Mutational analysis of a nanobody against dihydrodipicolinate reductase

The target was dihydrodipicolinate reductase from Pseudomonadota, possibly a single domain of it: MKLKLGNTGRALAAALALSAAAGGALAQNFITSKAEVEQLLSGATFIGVYLRTESAYTLKFGSDGMLTDTTGAKARWWVDEQARYCREWLDGKLKGNTACMNVEFEDGQVALYSEGKKVVEGIVTGN

The starting nanobody, numbered sequentially like the target, was: QLQLVESGGGLVQAGGSMRLSCAASGSSSFYFMGWHRQAPGKQRELVAAIIDSIIYYDDSVKGRFTISRDNTKNTVYLQMNSLKVEDTAVYYCARWVYRGGSSKMYWGQGTQVTVSS

In silico complex, binder last:
């Protein structure tokens, strides 16, 4: 398994530059390309922390649009037309819960924002 | 003002072993301790990490590399066995530090590992 950010000049690097210039609520640097978010996440493992609870977790993103969390719970995931990562839990305690989050990527870190507030931070790898 | 210092890199023959060390000063609160590597002309990739109770290894190193830590020395290690030429890279340690509602990734300076055939 390896990071698929190789020698292609990585659209993520370009997106990060654009996101930095775009700054939202004064400091937000969201990826604005649906394809770039898809490339970042598809086939990858996210290793992160919920900031509210300070709890670590992992998500494995299948290229088939399915993801699995640390507990084995499954969700559908997709990227919407606003370049947000979206998921709907299919089992577990949050079954049916759907959310879409903006994606910020900088210096090897990913941050997820819900309604303008950063809720998760982590690293994407293994795609 | 966390500082990370890698050591232990160098030249080794294929099939050999090497242990990298990463000592930290300053911060004591972090979610993530890991090793990344960057081969010539490639993007930096995560090799191994400790996140809370979770240990991650990239598929290319599973069974050959072992990440561990010594909290009394604030040091994380990467034991690399059965080294291959494709393991040649600059190895960076990283820590993701949480502090007062914000977090930041800190990187070491890197240590070169060269595996010769």
């Amino acid at each position: 398994m390896k990071l698929k950010l190789g020698n292609t000049g990585r659209a993520l690097a370009a997106a990060l530059a654009l996101s930095a210039a775009a700054g939202g609520a004064l400091a937000q640097n969201f990826i604005t390309s649906k394809a770039e978010v898809e490339q970042l996440l598809s086939g990858a493992t996210f290793i992160g922390v919920y900031l509210r609870t300070e709890s670590a977790y992992t998500l494995k993103f299948g290229s088939d649009g399915m993801l699995t969390d640390t507990t084995g719970a499954k969700a559908r995931w997709w990227v919407d037309e606003q370049a947000r990562y979206c998921r709907e839990w299919l089992d577990g305690k949050l079954k049916g819960n759907t959310a879409c989050m903006n994606v910020e990527f900088e210096d090897g870190q990913v941050a997820l924002y819900s309604e303008g507030k950063k809720v998760v931070e982590g690293i994407v790898t293994g795609n | 003002q966390l500082q990370l210092v890698e050591s232990g890199g160098g030249l080794v023959q294929a099939g050999g072993s090497m242990r990298l060390s990463c000592a930290a000063s300053g911060s004591s609160s972090f979610y993530f301790m890991g090793w990344h590597r960057q081969a010539p002309g490639k993007q930096r990739e995560l090799v191994a990490a400790i996140i809370d109770s979770i240990i991650y290894y990239d598929d290319s190193v599973k069974g050959r590399f072992t990440i561990s830590r010594d909290n009394t020395k604030n040091t994380v290690y990467l034991q690399m066995n059965s080294l291959k030429v494709e393991d040649t890279a600059v190895y960076y340690c990283a820590r993701w530090v949480y502090r007062g509602g914000s977090s930041k990734m800190y990187w070491g300076q890197g240590t070169q590992v060269t595996v010769s055939s």

All structures and binding effects described here were computed, and however plausible they seem, none was measured.

The first trial, K30 in CDR1 and Y54 in CDR2 introduced together as F30K+I54Y, improved predicted binding and became the reference, the best design so far. Y54 kept the isoleucine's contact with target T58 but not with T70, and binder W96 gained a hydrogen bond to target Q109. Position 30 had no stable partner before or after, and neither mutation could be credited alone.

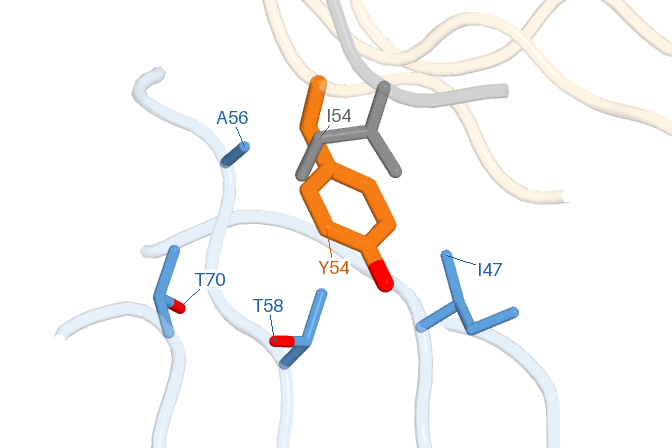
I54Y beside target I47, A56, T58 and T70, with the old side chain gray, the new one orange and target residues blue. Throughout, dashed lines are the polar contacts of just the one model drawn; the discussion ignores those that don't recur across predictions.

S28G+K30F+Y54I reduced predicted binding. Positions 28 and 30 had no lasting contacts, while position 54 exchanged target T58 for A56 and T70. The nanobody shifted and its W96 lost the bond to target Q109, a possible cause of the decline.

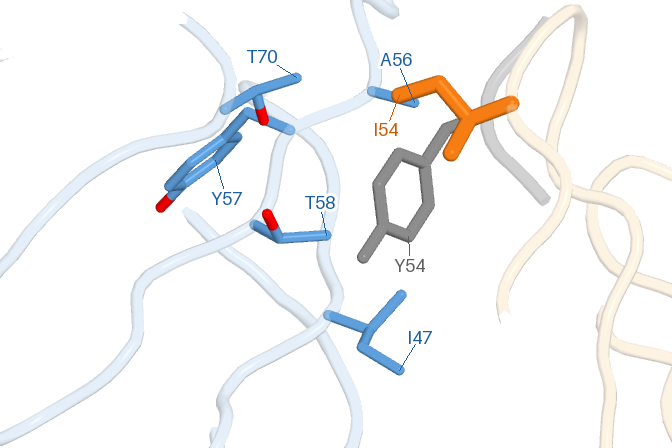
Y54I with target I47, A56, Y57, T58 and T70.

Predicted binding was also reduced by Y31F+D52E+Y54N. Without its hydroxyl, CDR1 residue 31 retained target V49 but lost its hydrogen bond to target E54. The longer E52 rested against target A56, whereas N54 gave up target T58 and the nanobody moved.

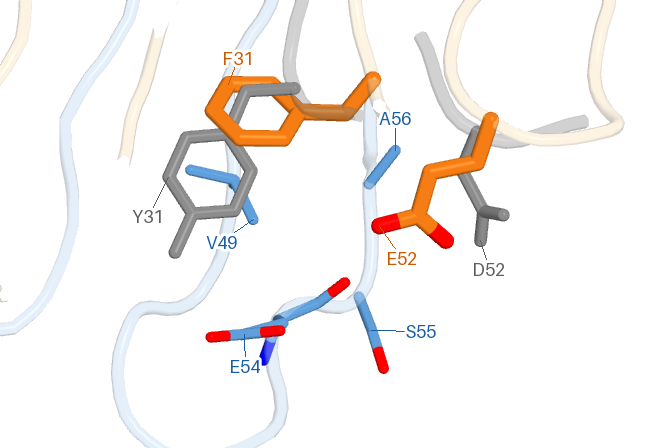
Y31F+D52E with target V49, E54, S55 and A56.

In CDR3, W96L+S103G greatly reduced predicted binding. W96 had covered target V49, E121 and G122 and bonded to Q109, while S103 had hydrogen-bonded to target Q109 and E121. The mutant could not be placed reliably, leaving its contacts unknown.

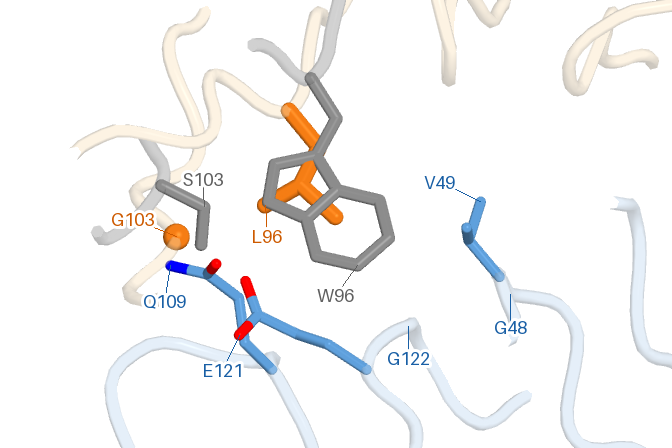
W96L+S103G with target G48, V49, Q109, E121 and G122.

Y31F+Y54P+S103N likewise brought a large reduction in predicted binding. It removed the hydroxyl bonded to target E54, the ring against target T58 and the serine bonded to target Q109 and E121. Proline may also have strained CDR2, but no dependable complex emerged to show this.

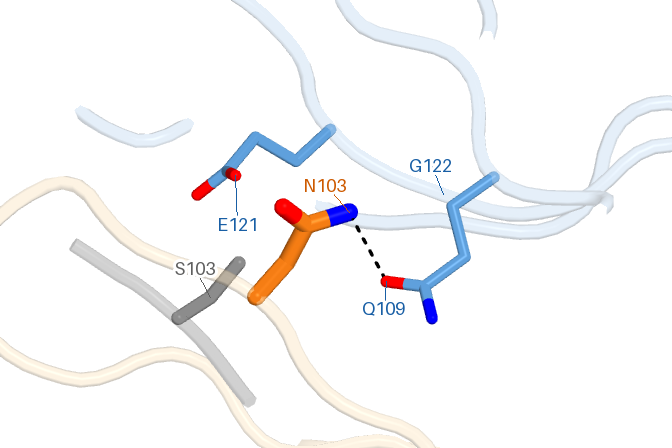
S103N with target Q109, E121 and G122.

With Y54R+S103I, predicted binding was reduced. R54 lay against target T70 instead of T58. I103 bonded to target Q109 and E121 through its backbone and added packing with V49 and E121, but the nanobody shifted and its W96 lost target Q109 and E121.

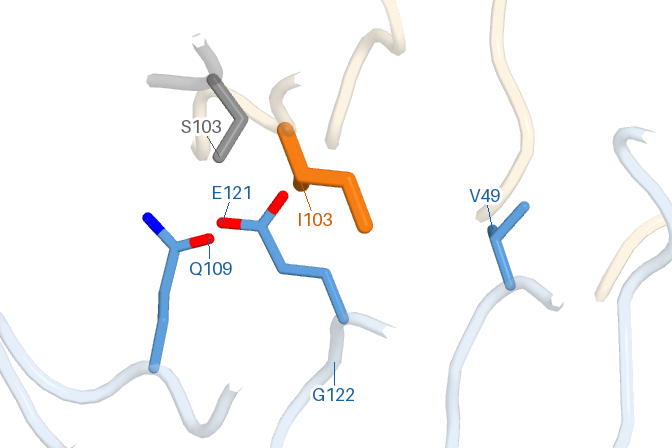
S103I with target V49, Q109, E121 and G122.

F32I+M33A+Y98F improved predicted binding and was carried forward. In CDR1, residue 32 left target I123 for the strand formed by I47, G48 and V49, while residue 33 remained without a partner. In CDR3, F98 added target V49 to L51 and E121. Better coverage of this nonpolar patch plausibly outweighed binder Y31's loss of target V49 and E54.

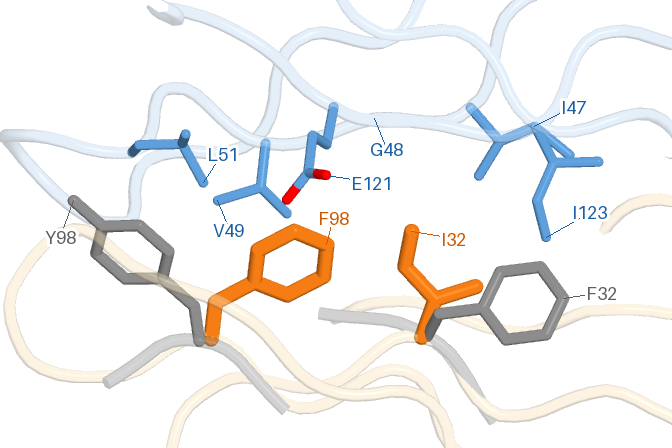
Y98F+F32I with target I47, G48, V49, L51, E121 and I123, the old binder superimposed on the new pose.

I51V+W96L+S103G improved predicted binding and became the reference. V51 retained target A56, L96 kept target Q109, E121 and G122, and G103 bonded through its backbone to target Q109 and E121. Binder D52 gained a hydrogen bond to the target A56 backbone. The same CDR3 pair had fared very poorly earlier, so its effect apparently depended on I51V or the newly adopted mutations.

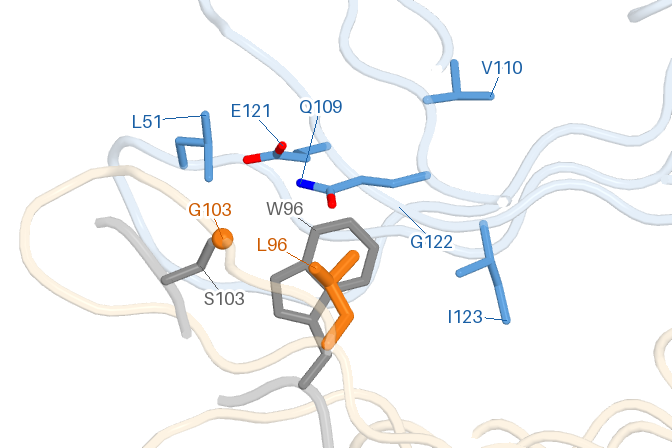
W96L+S103G with target L51, Q109, V110, E121, G122 and I123.

K30F+G103S reduced predicted binding. K30 had by now formed a hydrogen bond to the target E54 backbone, which F30 replaced with packing alone, against target V49 and E54. S103 still bonded to target Q109 and E121, but binder D52 lost target A56.

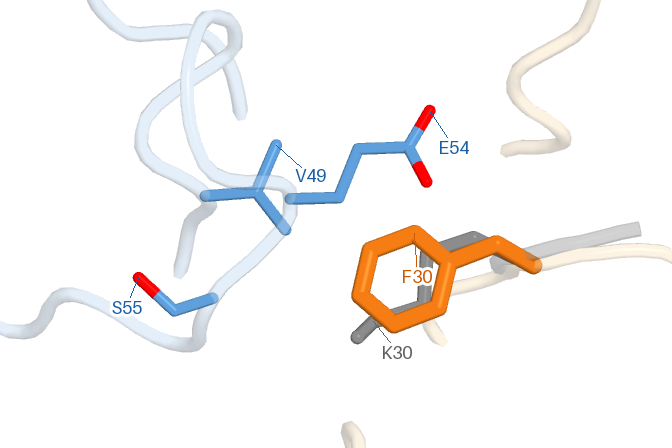
K30F with target V49, E54 and S55.

Predicted binding was sharply reduced by A49D+Y56K+F98L, and no trustworthy arrangement was found. Binder A49 had grazed target I47 and I123, Y56 had spanned target T45, I47 and T125, and F98 had covered target V49, L51 and E121. Placing charges beside nonpolar residues while removing two rings probably suited this surface poorly.

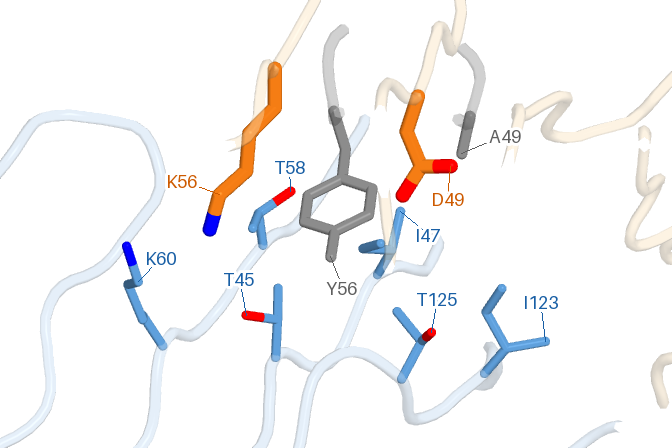
Y56K+A49D with target T45, I47, T58, K60, I123 and T125.

The conservative set Y54F+G103A+M105L reduced predicted binding. F54 kept target I47 and T58 and added T70, and A103 preserved the backbone bonds. However, L105 only brushed target Q109, where methionine had packed, and binder L96 lost target E121, suggesting a poorer CDR3 fit.

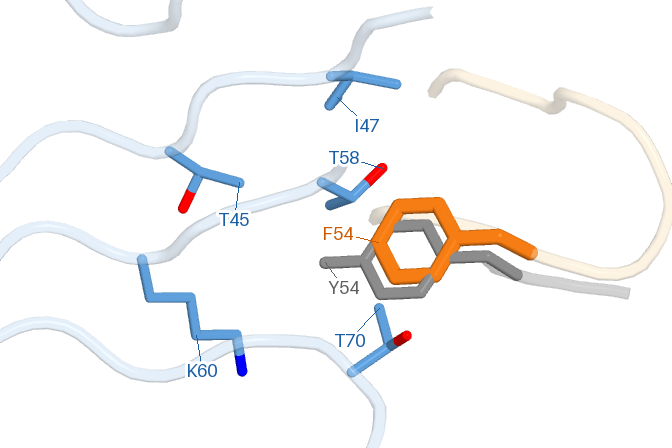
Y54F with target T45, I47, T58, K60 and T70.

Y54E+L96K+G103K also reduced predicted binding. The new glutamate hydrogen-bonded to target T58 and T70, and K96 formed a salt bridge with target E121. These gains apparently did not offset the loss of the backbone bonds at binder position 103 and of I32's packing against target G48 and V49.

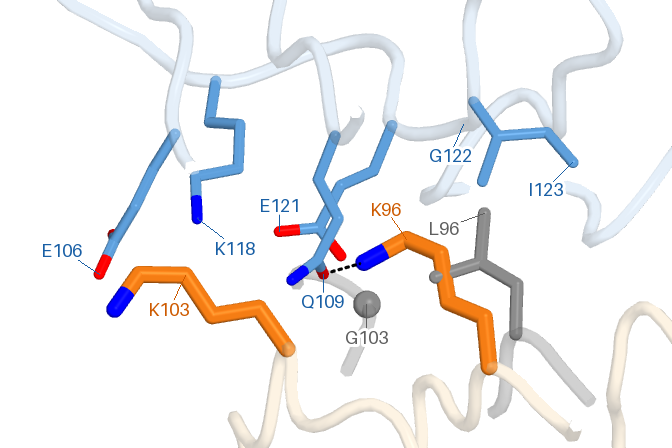
L96K+G103K with target E106, Q109, K118, E121, G122 and I123.

After Y54V+S102P+G103S, predicted binding was reduced. Valine met target A56 and Y57 instead of I47 and T58, and proline removed serine's hydrogen bond to target K118. S103 kept glycine's partners, but binder D52 lost its bond to target A56.

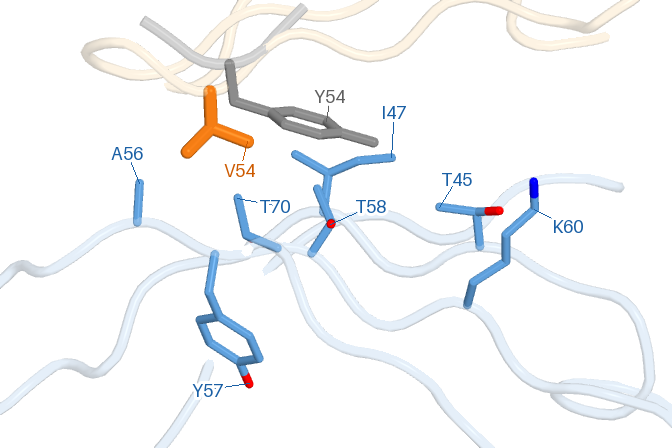
Y54V with target T45, I47, A56, Y57, T58, K60 and T70.

D52A+F98W+S102Q greatly reduced predicted binding. W98 preserved the phenylalanine's packing and added a hydrogen bond to target E121. Yet A52 and Q102 lost the bonds to target A56 and K118, and binder K30 traded its bond to the target E54 backbone for a salt bridge. The lost bonds may have mattered more than the new ones.

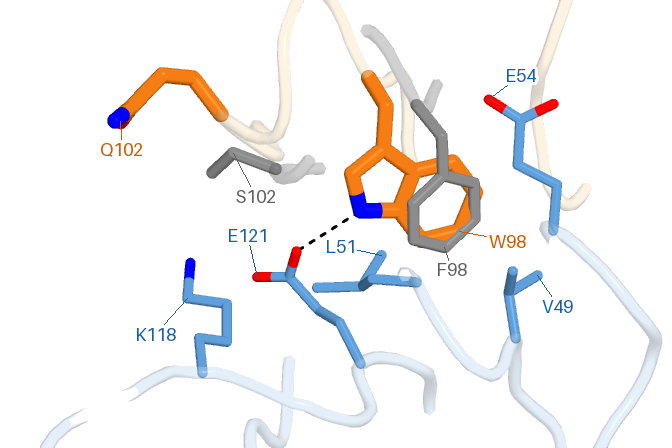
F98W+S102Q with target V49, L51, E54, K118 and E121.

F98Y+G103F produced a large reduction in predicted binding. Y98 kept target L51 but left V49 and E121 for E54. F103 took over the vacated surface and lost the backbone bond to target Q109, suggesting that the two rings competed for one site.

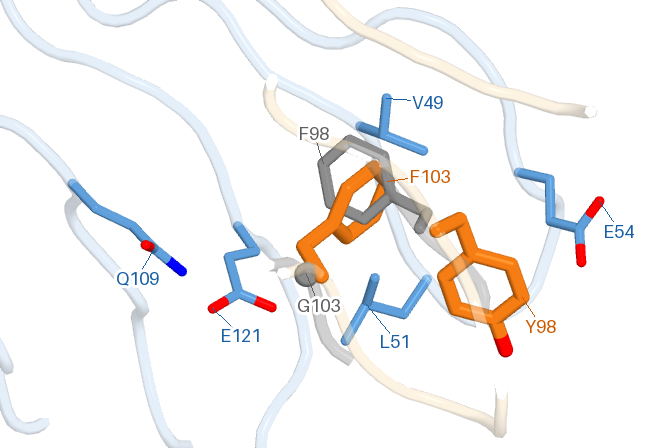
G103F+F98Y with target V49, L51, E54, Q109 and E121.

Predicted binding was reduced with S28G+K30F+G103S. As with K30F+G103S, binder positions 30 and 52 lost their bonds to the backbones of target E54 and A56. G28, like the serine before it, had no stable contact and offered no evident rescue.

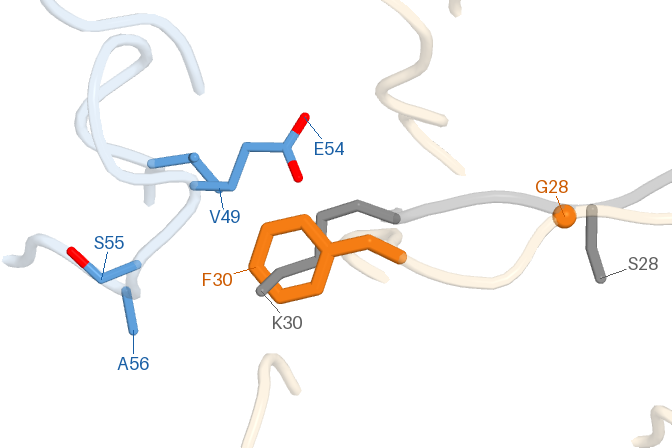
K30F+S28G with target V49, E54, S55 and A56.

S53D+Y54I left predicted binding essentially unchanged, and the reference was retained. Position 53 made no lasting contact in either form. I54 lost target I47 but kept T58 and added A56, Y57 and T70, perhaps balancing binder D52's loss of target A56.

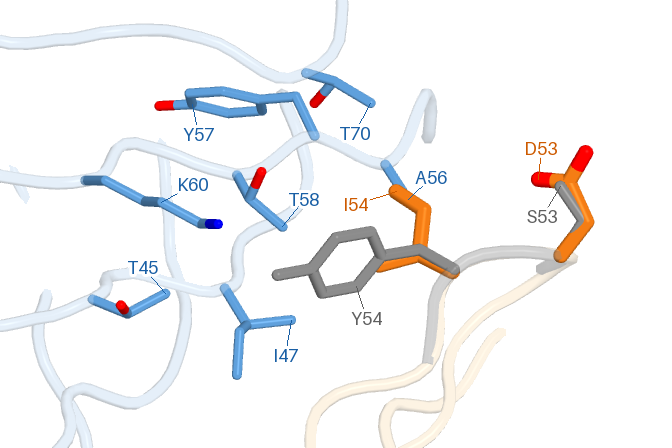
Y54I+S53D with target T45, I47, A56, Y57, T58, K60 and T70.

The best design overall came from the eighth trial and carried F30K+F32I+M33A+I51V+I54Y+W96L+Y98F+S103G. Its interface was modelled with confidence, and its predicted binding was greatly improved over the start. Its sequence was: QLQLVESGGGLVQAGGSMRLSCAASGSSSKYIAGWHRQAPGKQRELVAAIVDSYIYYDDSVKGRFTISRDNTKNTVYLQMNSLKVEDTAVYYCARLVFRGGSGKMYWGQGTQVTVSS

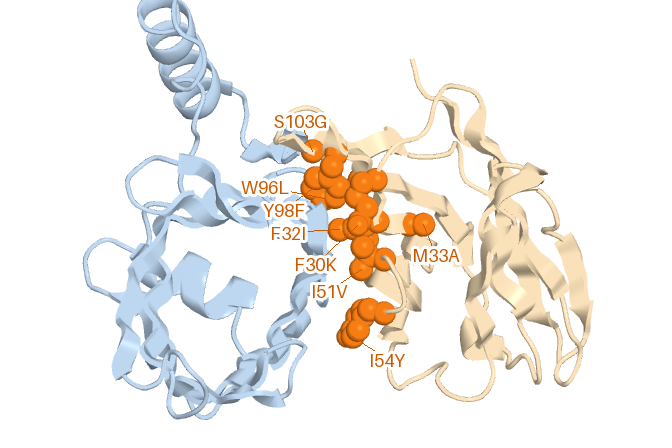
The whole final complex, with the target pale blue, the binder pale orange and side chains that differ from the start as orange spheres.

Taken together, the predictions favored nonpolar and aromatic coverage of the target's strands and the neighbouring L51. Binder I32 lay over target I47 to V49, F98 against target V49 and L51, and Y56 across target T45, I47 and T125, while L96 and M105 met target Q109. Around this packing they favored hydrogen bonds from binder K30 and D52 to the target backbone, from S102 to target K118, and from the backbone of a glycine at 103 to target Q109 and E121. The framework contributed L46 against target I123 and W107 against target D107. Binder position 54 suited tyrosine, although isoleucine did about as well alongside S53D.

The predictions disfavored designs with charges at binder positions 49, 54, 56 or 96, proline at 54 or 102, or bulk at 103, as well as most that gave up the surrounding hydrogen bonds. Because mutations were tried in groups, these preferences remain inferences, and the two outcomes involving W96L+S103G showed how strongly they could depend on the rest of the nanobody.